# A minibinder for a Cotesia replication factor A domain

The surface we'll be looking at is made mostly of beta strands, edged by loops and a little helix, and it mixes hydrophobic side chains with charged ones. It belongs to a Cotesia protein containing a replication factor A protein 1 N-terminal domain.

Here is the target: MDPILSWRAMEQITEQGLKVEKPNLQFLGFKKVMCADKERYRVFLNDGITGNSFAMLAPELNHLITNNILTMYSIIQINRYGLSEAKKGDEIINVMVILDLKIQRPGREVPGEINFASE

And here is the starting binder, 94 residues long: MALSVEEIKKEINELVEKYKDKNFSFEVTEEDGIREIIIYIGKDYVKIIYRADDDYGKYMFEKLDAVLKLLADDESAIIEAQIILLTVFDGENQ

The two are predicted to dock like this:
């Protein structure tokens, strides 16, 4: 039985800054961000209604991407995350920093790298 | 070896000066032992909040410089800039 996605969690977290406990989300891809020759991964997450890419993996989780463990359409539970505020245009955006996750259902064996518009 | 607010402002001002053709500005504040650094590009911003007695030293300024360089090249890359800035805390340089 597939895990139930946490309806509205992405809006509640990234727009409202609420700490939703252990949301179940679907992974829809990543973009690699280079910082001083170090890799960080910006990830696209879907709560079943809303998806956005206002999230990143903590570096301890980079292996999930580089070893092809976290793949397209994986359903994950976020066990621990922090929030950090940025502003773009008229919007305050809270970026999830994912510190610990569990893959509830593995995705397809399809590379997840996608090109998000510069946003 | 935690830097004072004034020392941080001086370092950030030197970084911003490298991009004086861009609409960068910044704020550094400290209240109740908590520091806040905000980097503006026009009306957009990224911010970092940390304990004043934590010493991130040169790594913080290296990340701030990377943020400025990214935003100087692409002013719309706010989320990517915030991601870079947050790497100060994730033990990237342990």
């Amino acid at each position: 039985m597939d895990p139930i996605l946490s309806w509205r969690a992405m809006e509640q977290i990234t727009e409202q800054g609420l700490k939703v406990e252990k949301p179940n989300l679907q992974f829809l891809g990543f973009k690699k961000v280079m910082c001083a020759d170090k890799e960080r991964y910006r990830v696209f997450l879907n709560d079943g209604i809303t998806g956005n890419s206002f999230a990143m993996l903590a570096p301890e989780l980079n292996h999930l991407i580089t070893n092809n463990i976290l793949t397209m359409y994986s359903i994950i539970q976020i066990n621990r995350y922090g929030l950090s505020e940025a502003k773009k245009g008229d919007e305050i955006i809270n970026v999830m920093v994912i510190l610990d996750l569990k893959i509830q259902r593995p995705g397809r064996e399809v590379p997840g790298e996608i090109n998000f518009a510069s946003e | 070896m935690a830097l004072s607010v004034e020392e941080i402002k001086k370092e950030i001002n030197e970084l911003v000066e490298k991009y004086k053709d861009k609409n960068f500005s910044f704020e550094v504040t400290e209240e109740d032992g908590i520091r806040e650094i905000i980097i503006y590009i026009g009306k957009d911003y990224v911010k970092i909040i940390y304990r004043a007695d934590d010493d991130y030293g040169k790594y913080m300024f290296e990340k701030l410089d990377a943020v400025l360089k990214l935003l100087a090249d692409d002013e719309s890359a706010i989320i990517e800039a915030q991601i870079i800035l947050l790497t100060v805390f994730d033990g990237e340089n342990q």

Every structure and effect you'll meet was computed by predicting the complex and judging its interface, and none was measured. Each design was built on the best so far, the baseline, and compared with it.

## Leucine in place of Val46

Val46 sat in the binder's third strand, with no dependable contacts, since the starting binder couldn't be placed confidently. The thing to know about leucine here is that it weakened the predicted interaction. Placement stayed uncertain, so we can't say why.

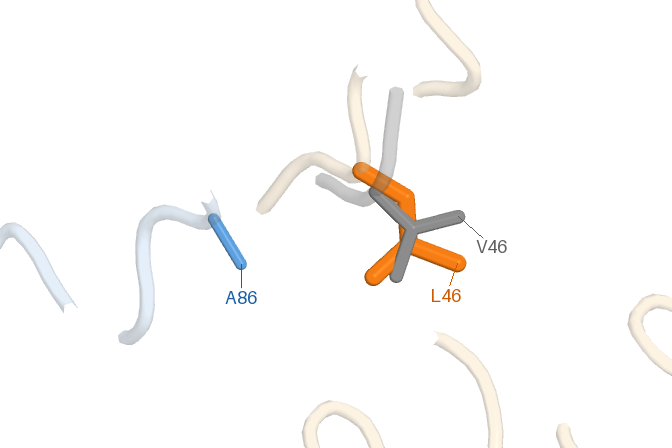
Leucine in place of Val46 near target Ala86, with the old side chain gray, the new one orange and the target blue. Each close-up shows one of several predicted models, with close polar atoms joined by dashes; the discussion ignores those that don't recur across predictions.

## Tryptophans in place of Asp44 and Ser76

These positions, in the third strand and a loop, also lacked known partners. The pair is worth a look, because it impaired predicted binding. No reliable pose emerged, and neither change can be blamed alone.

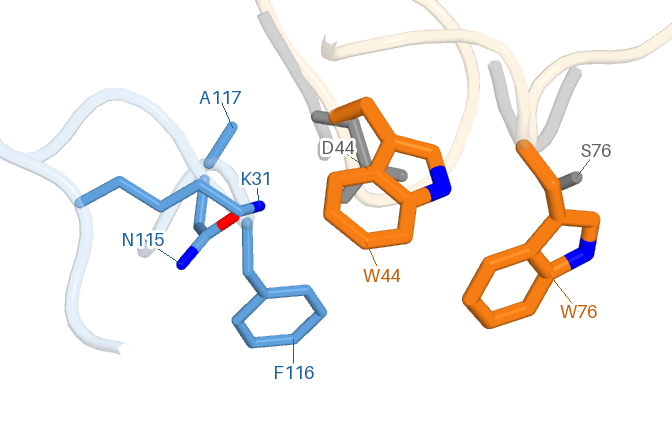
Both tryptophans with target Lys31, Asn115, Phe116 and Ala117, the old binder overlaid on the new pose.

## Glutamine in place of Leu86

Leu86, in the binder's third helix, had no established contacts either. The expected effect of glutamine on affinity? Essentially none, and the pose remained unsettled.

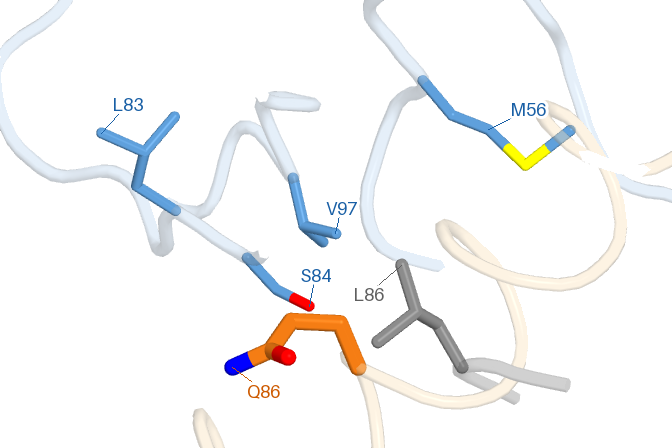
Glutamine in place of Leu86, with target Met56, Leu83, Ser84 and Val97.

## Tryptophan in place of Tyr45

Back in the third strand, Tyr45's partners were unknown. Following this change, the complex showed impaired predicted binding, with no trustworthy pose to explain it. The starting binder remained the baseline.

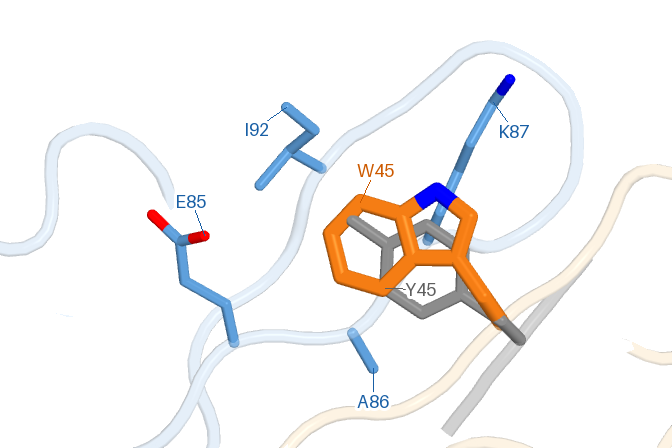
Tryptophan in place of Tyr45, with target Glu85, Ala86, Lys87 and Ile92.

## Threonine in place of Ile49

Ile49, further along that strand, likewise had no assignable contacts. Now, when it came to threonine, predicted binding got far better, giving us a new baseline. The binder found a pose, yet Thr49 made no consistent contact with the target, so the benefit may have been indirect.

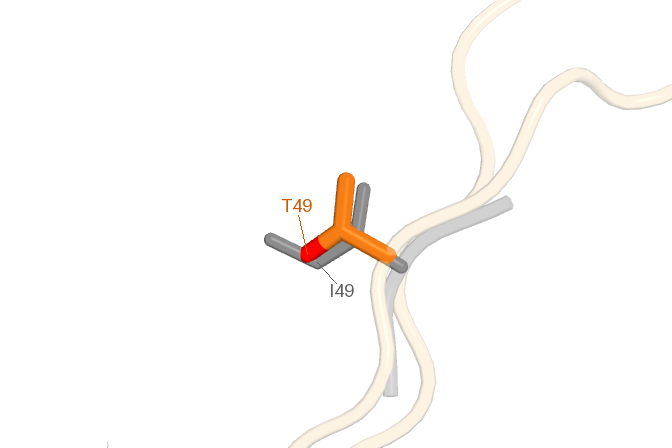
Threonine in place of Ile49, with no target residue close enough to draw.

## Phenylalanine in place of Ile79

Ile79, in the third helix, rested against target Arg42, Phe54, Ile93 and Val95. When phenylalanine was modeled, the complex was stabilized, and this became the baseline.

The binder shifted, setting the ring against target Ala86, Lys88, Glu91 and Ile93. Binder Glu80 lost its salt bridges, but Ile34 reached target Leu18 and Lys19, and Lys47 gained a backbone hydrogen bond to target Ser84. The broad ring probably suited the carbon-rich parts of its new neighbors, though the whole rearrangement may have contributed.

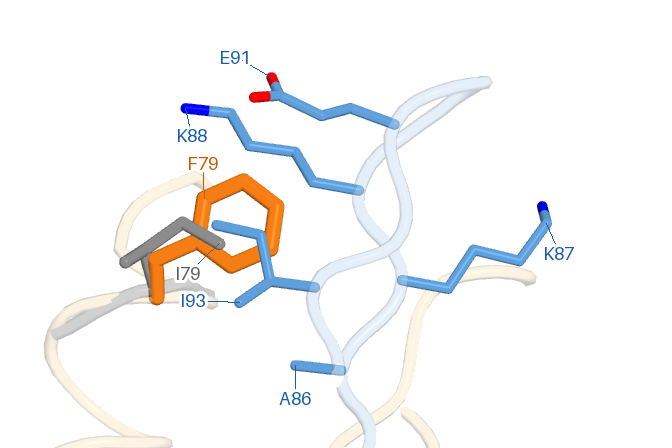
Phenylalanine in place of Ile79, with target Ala86, Lys87, Lys88, Glu91 and Ile93, the old binder overlaid on the new pose.

## Glutamate in place of Phe89

Phe89, later in that helix, covered target Gly82, Leu83, Val97 and Leu99. The thing to know about glutamate is that it weakened the predicted interaction. It formed a salt bridge with target Arg40, which apparently couldn't repay the loss of a ring on a hydrophobic patch.

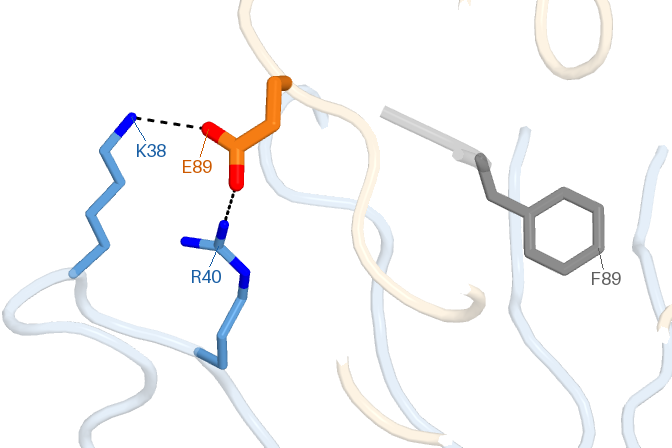
Glutamate in place of Phe89, with target Lys38 and Arg40, the old binder overlaid on the new pose.

## Leucine in place of Thr49

By now, Thr49 touched target Leu18 and shared a backbone hydrogen bond with target Leu83. Leucine is worth a look, because it hardly moved predicted binding, and threonine stayed. The Leu18 contact went while the backbone bond survived, suggesting that threonine's hydroxyl wasn't essential.

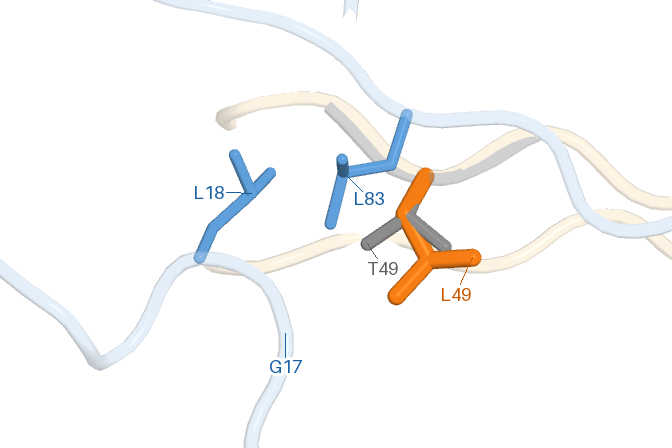
Leucine in place of Thr49, with target Gly17, Leu18 and Leu83.

## Glutamines in place of Glu31 and Ile78

Glu31, in the first strand, grazed target Lys19, while Ile78, in the third helix, leaned on target Lys88. The expected effect on affinity was severely detrimental, and the binder could no longer be placed reliably. Losing hydrophobic contact with the lysine's stem is a plausible cause, but the changes weren't separated.

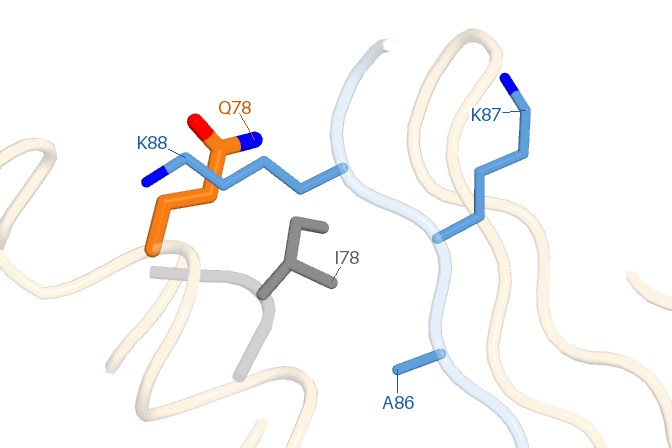
Glutamine in place of Ile78, with target Ala86, Lys87 and Lys88, overlaid on the earlier pose.

## Glutamate in place of Gln82

Gln82, in the third helix, touched target Ala86 and hydrogen-bonded to target Ser84 and the Ile93 backbone. Following the change to glutamate, the complex showed greatly impaired predicted binding and lost its defined pose. Glutamate has nearly the same shape but is charged and cannot donate hydrogen bonds, probably a poor fit for this enclosed spot.

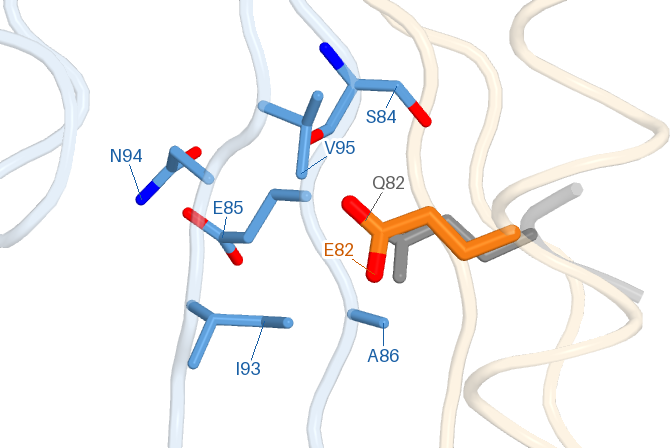
Glutamate in place of Gln82, with target Ser84, Glu85, Ala86, Ile93, Asn94 and Val95.

## Proline in place of Arg51

Arg51, in the third strand, hydrogen-bonded to the backbone of target Leu18 and formed a salt bridge with target Glu21. When it came to proline, predicted binding stayed about where it was. Proline lay against Leu18 instead, so those polar contacts seemed dispensable. Arginine was kept.

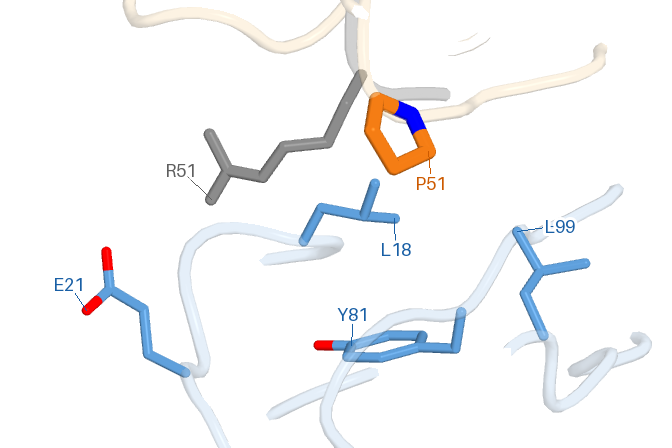
Proline in place of Arg51, with target Leu18, Glu21, Tyr81 and Leu99.

## Isoleucine in place of Leu86, glycine in place of Thr87

In the third helix, Leu86 met target Ser84 and Val95, while Thr87 brushed target Ala36 and Arg40. When both changes were modeled, the complex was stabilized, and they entered the baseline.

Ile86 kept leucine's contacts and added target Val97, while Gly87 only skimmed Arg40. Binder Asp90 and Glu92 gained salt bridges with target Lys38 and Arg80, respectively. Fuller packing, extra room for the helix, or both could account for the gain.

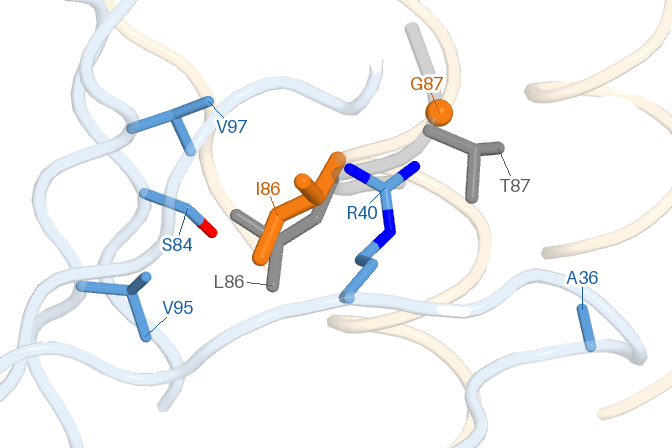
Ile86 and Gly87 in place of leucine and threonine, with target Ala36, Arg40, Ser84, Val95 and Val97.

## Glutamine in place of Ile83

Ile83, on the same helix, sat against target Cys35. The thing to know about glutamine is that it left the predicted interaction largely alone. It still reached Cys35, so this contact apparently tolerated polarity, though a few contacts elsewhere dropped away. Isoleucine stayed.

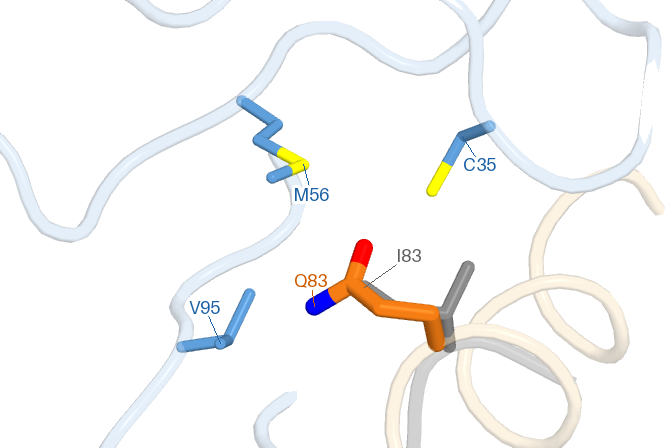
Glutamine in place of Ile83, with target Cys35, Met56 and Val95.

## Asparagine in place of Gln82

Gln82 still linked target Ser84, Ala86 and the Ile93 backbone. Asparagine is worth a look, because it barely moved predicted binding. The shorter amide lost the Ile93 bond but kept the other two contacts. Set beside glutamate, this suggests that a neutral amide mattered more than length. Glutamine was retained.

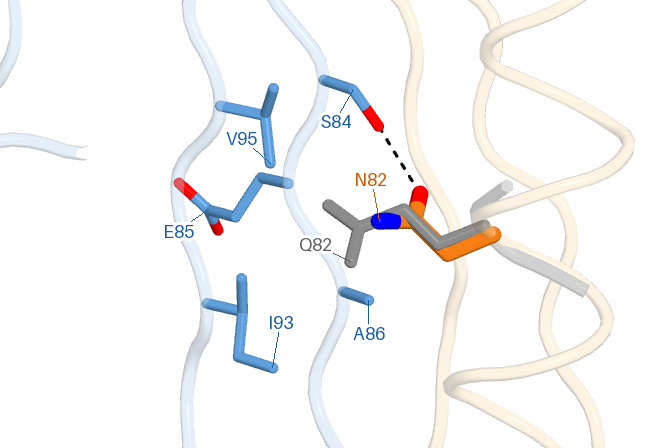
Asparagine in place of Gln82, with target Ser84, Glu85, Ala86, Ile93 and Val95.

## Lysine in place of Asp73, aspartate in place of Ser76

Asp73, in the second helix, had no lasting target contact, and Ser76 bonded through its backbone to target Lys88. The expected effect on affinity was negligible, and the baseline stood. Lys73 found no steady partner, and Asp76 kept the bond, which presumably needed no particular side chain.

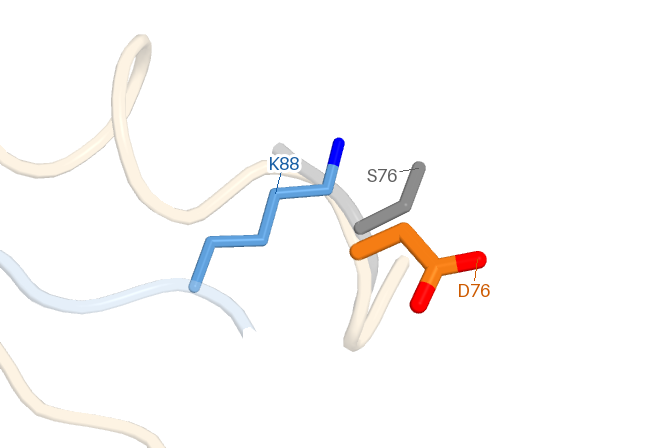
Aspartate in place of Ser76, with target Lys88.

## Tryptophan in place of Val46

Val46 lightly touched target Glu85 and Ala86. Following this change, the complex showed impaired predicted binding. Tryptophan made no closer contact, while binder Tyr45 lost its packing on target Ala86, and binder Ile86 on target Ser84. Leucine had also fared worse here, so larger side chains may disturb the strand's fit.

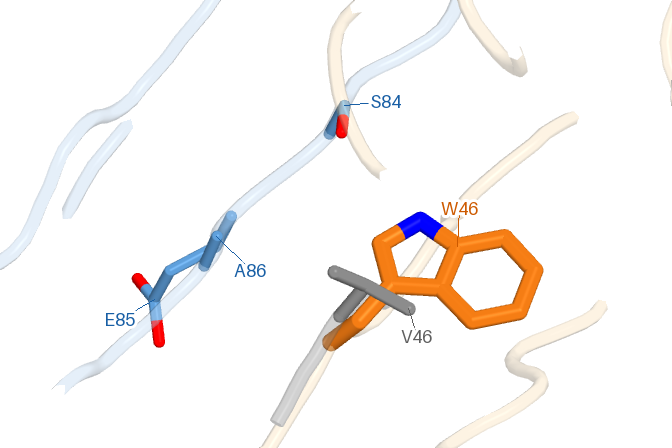
Tryptophan in place of Val46, with target Ser84, Glu85 and Ala86.

## What this target wants

The best design carried Thr49, Phe79, Ile86 and Gly87. It had a confident modeled interface and far better predicted binding than the start.

Here is its sequence: MALSVEEIKKEINELVEKYKDKNFSFEVTEEDGIREIIIYIGKDYVKITYRADDDYGKYMFEKLDAVLKLLADDESAIFEAQIILIGVFDGENQ

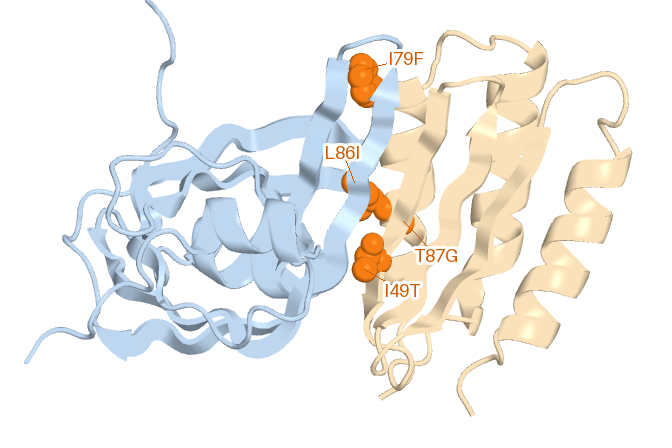
The final complex, with the target pale blue, the binder pale orange and the changed side chains as orange spheres.

The predictions favor a binder that pairs a strand with the target and lays a helix alongside. Binder Tyr45, Lys47 and Thr49 made backbone hydrogen bonds with target Lys87, Glu85 and Leu83, respectively. In that strand, valine was preferred at 46, and threonine or leucine served at 49.

On the helix, the predictions favor phenylalanine at 79 against target Ala86 and Ile93, phenylalanine at 89 over target Val97 and Leu99, and a neutral amide at 82 for target Ser84. Isoleucine at 86 and glycine at 87 were favored as a pair. Around the rim, binder acids met target Lys19, Lys38, Arg40 and Arg80, though their individual worth wasn't tested.

The predictions argue against glutamate at binder positions 82 or 89, extra bulk at 46, and glutamines at 31 and 78 together. Above all, they favor keeping the hydrophobic patch covered and the partner for target Ser84 uncharged.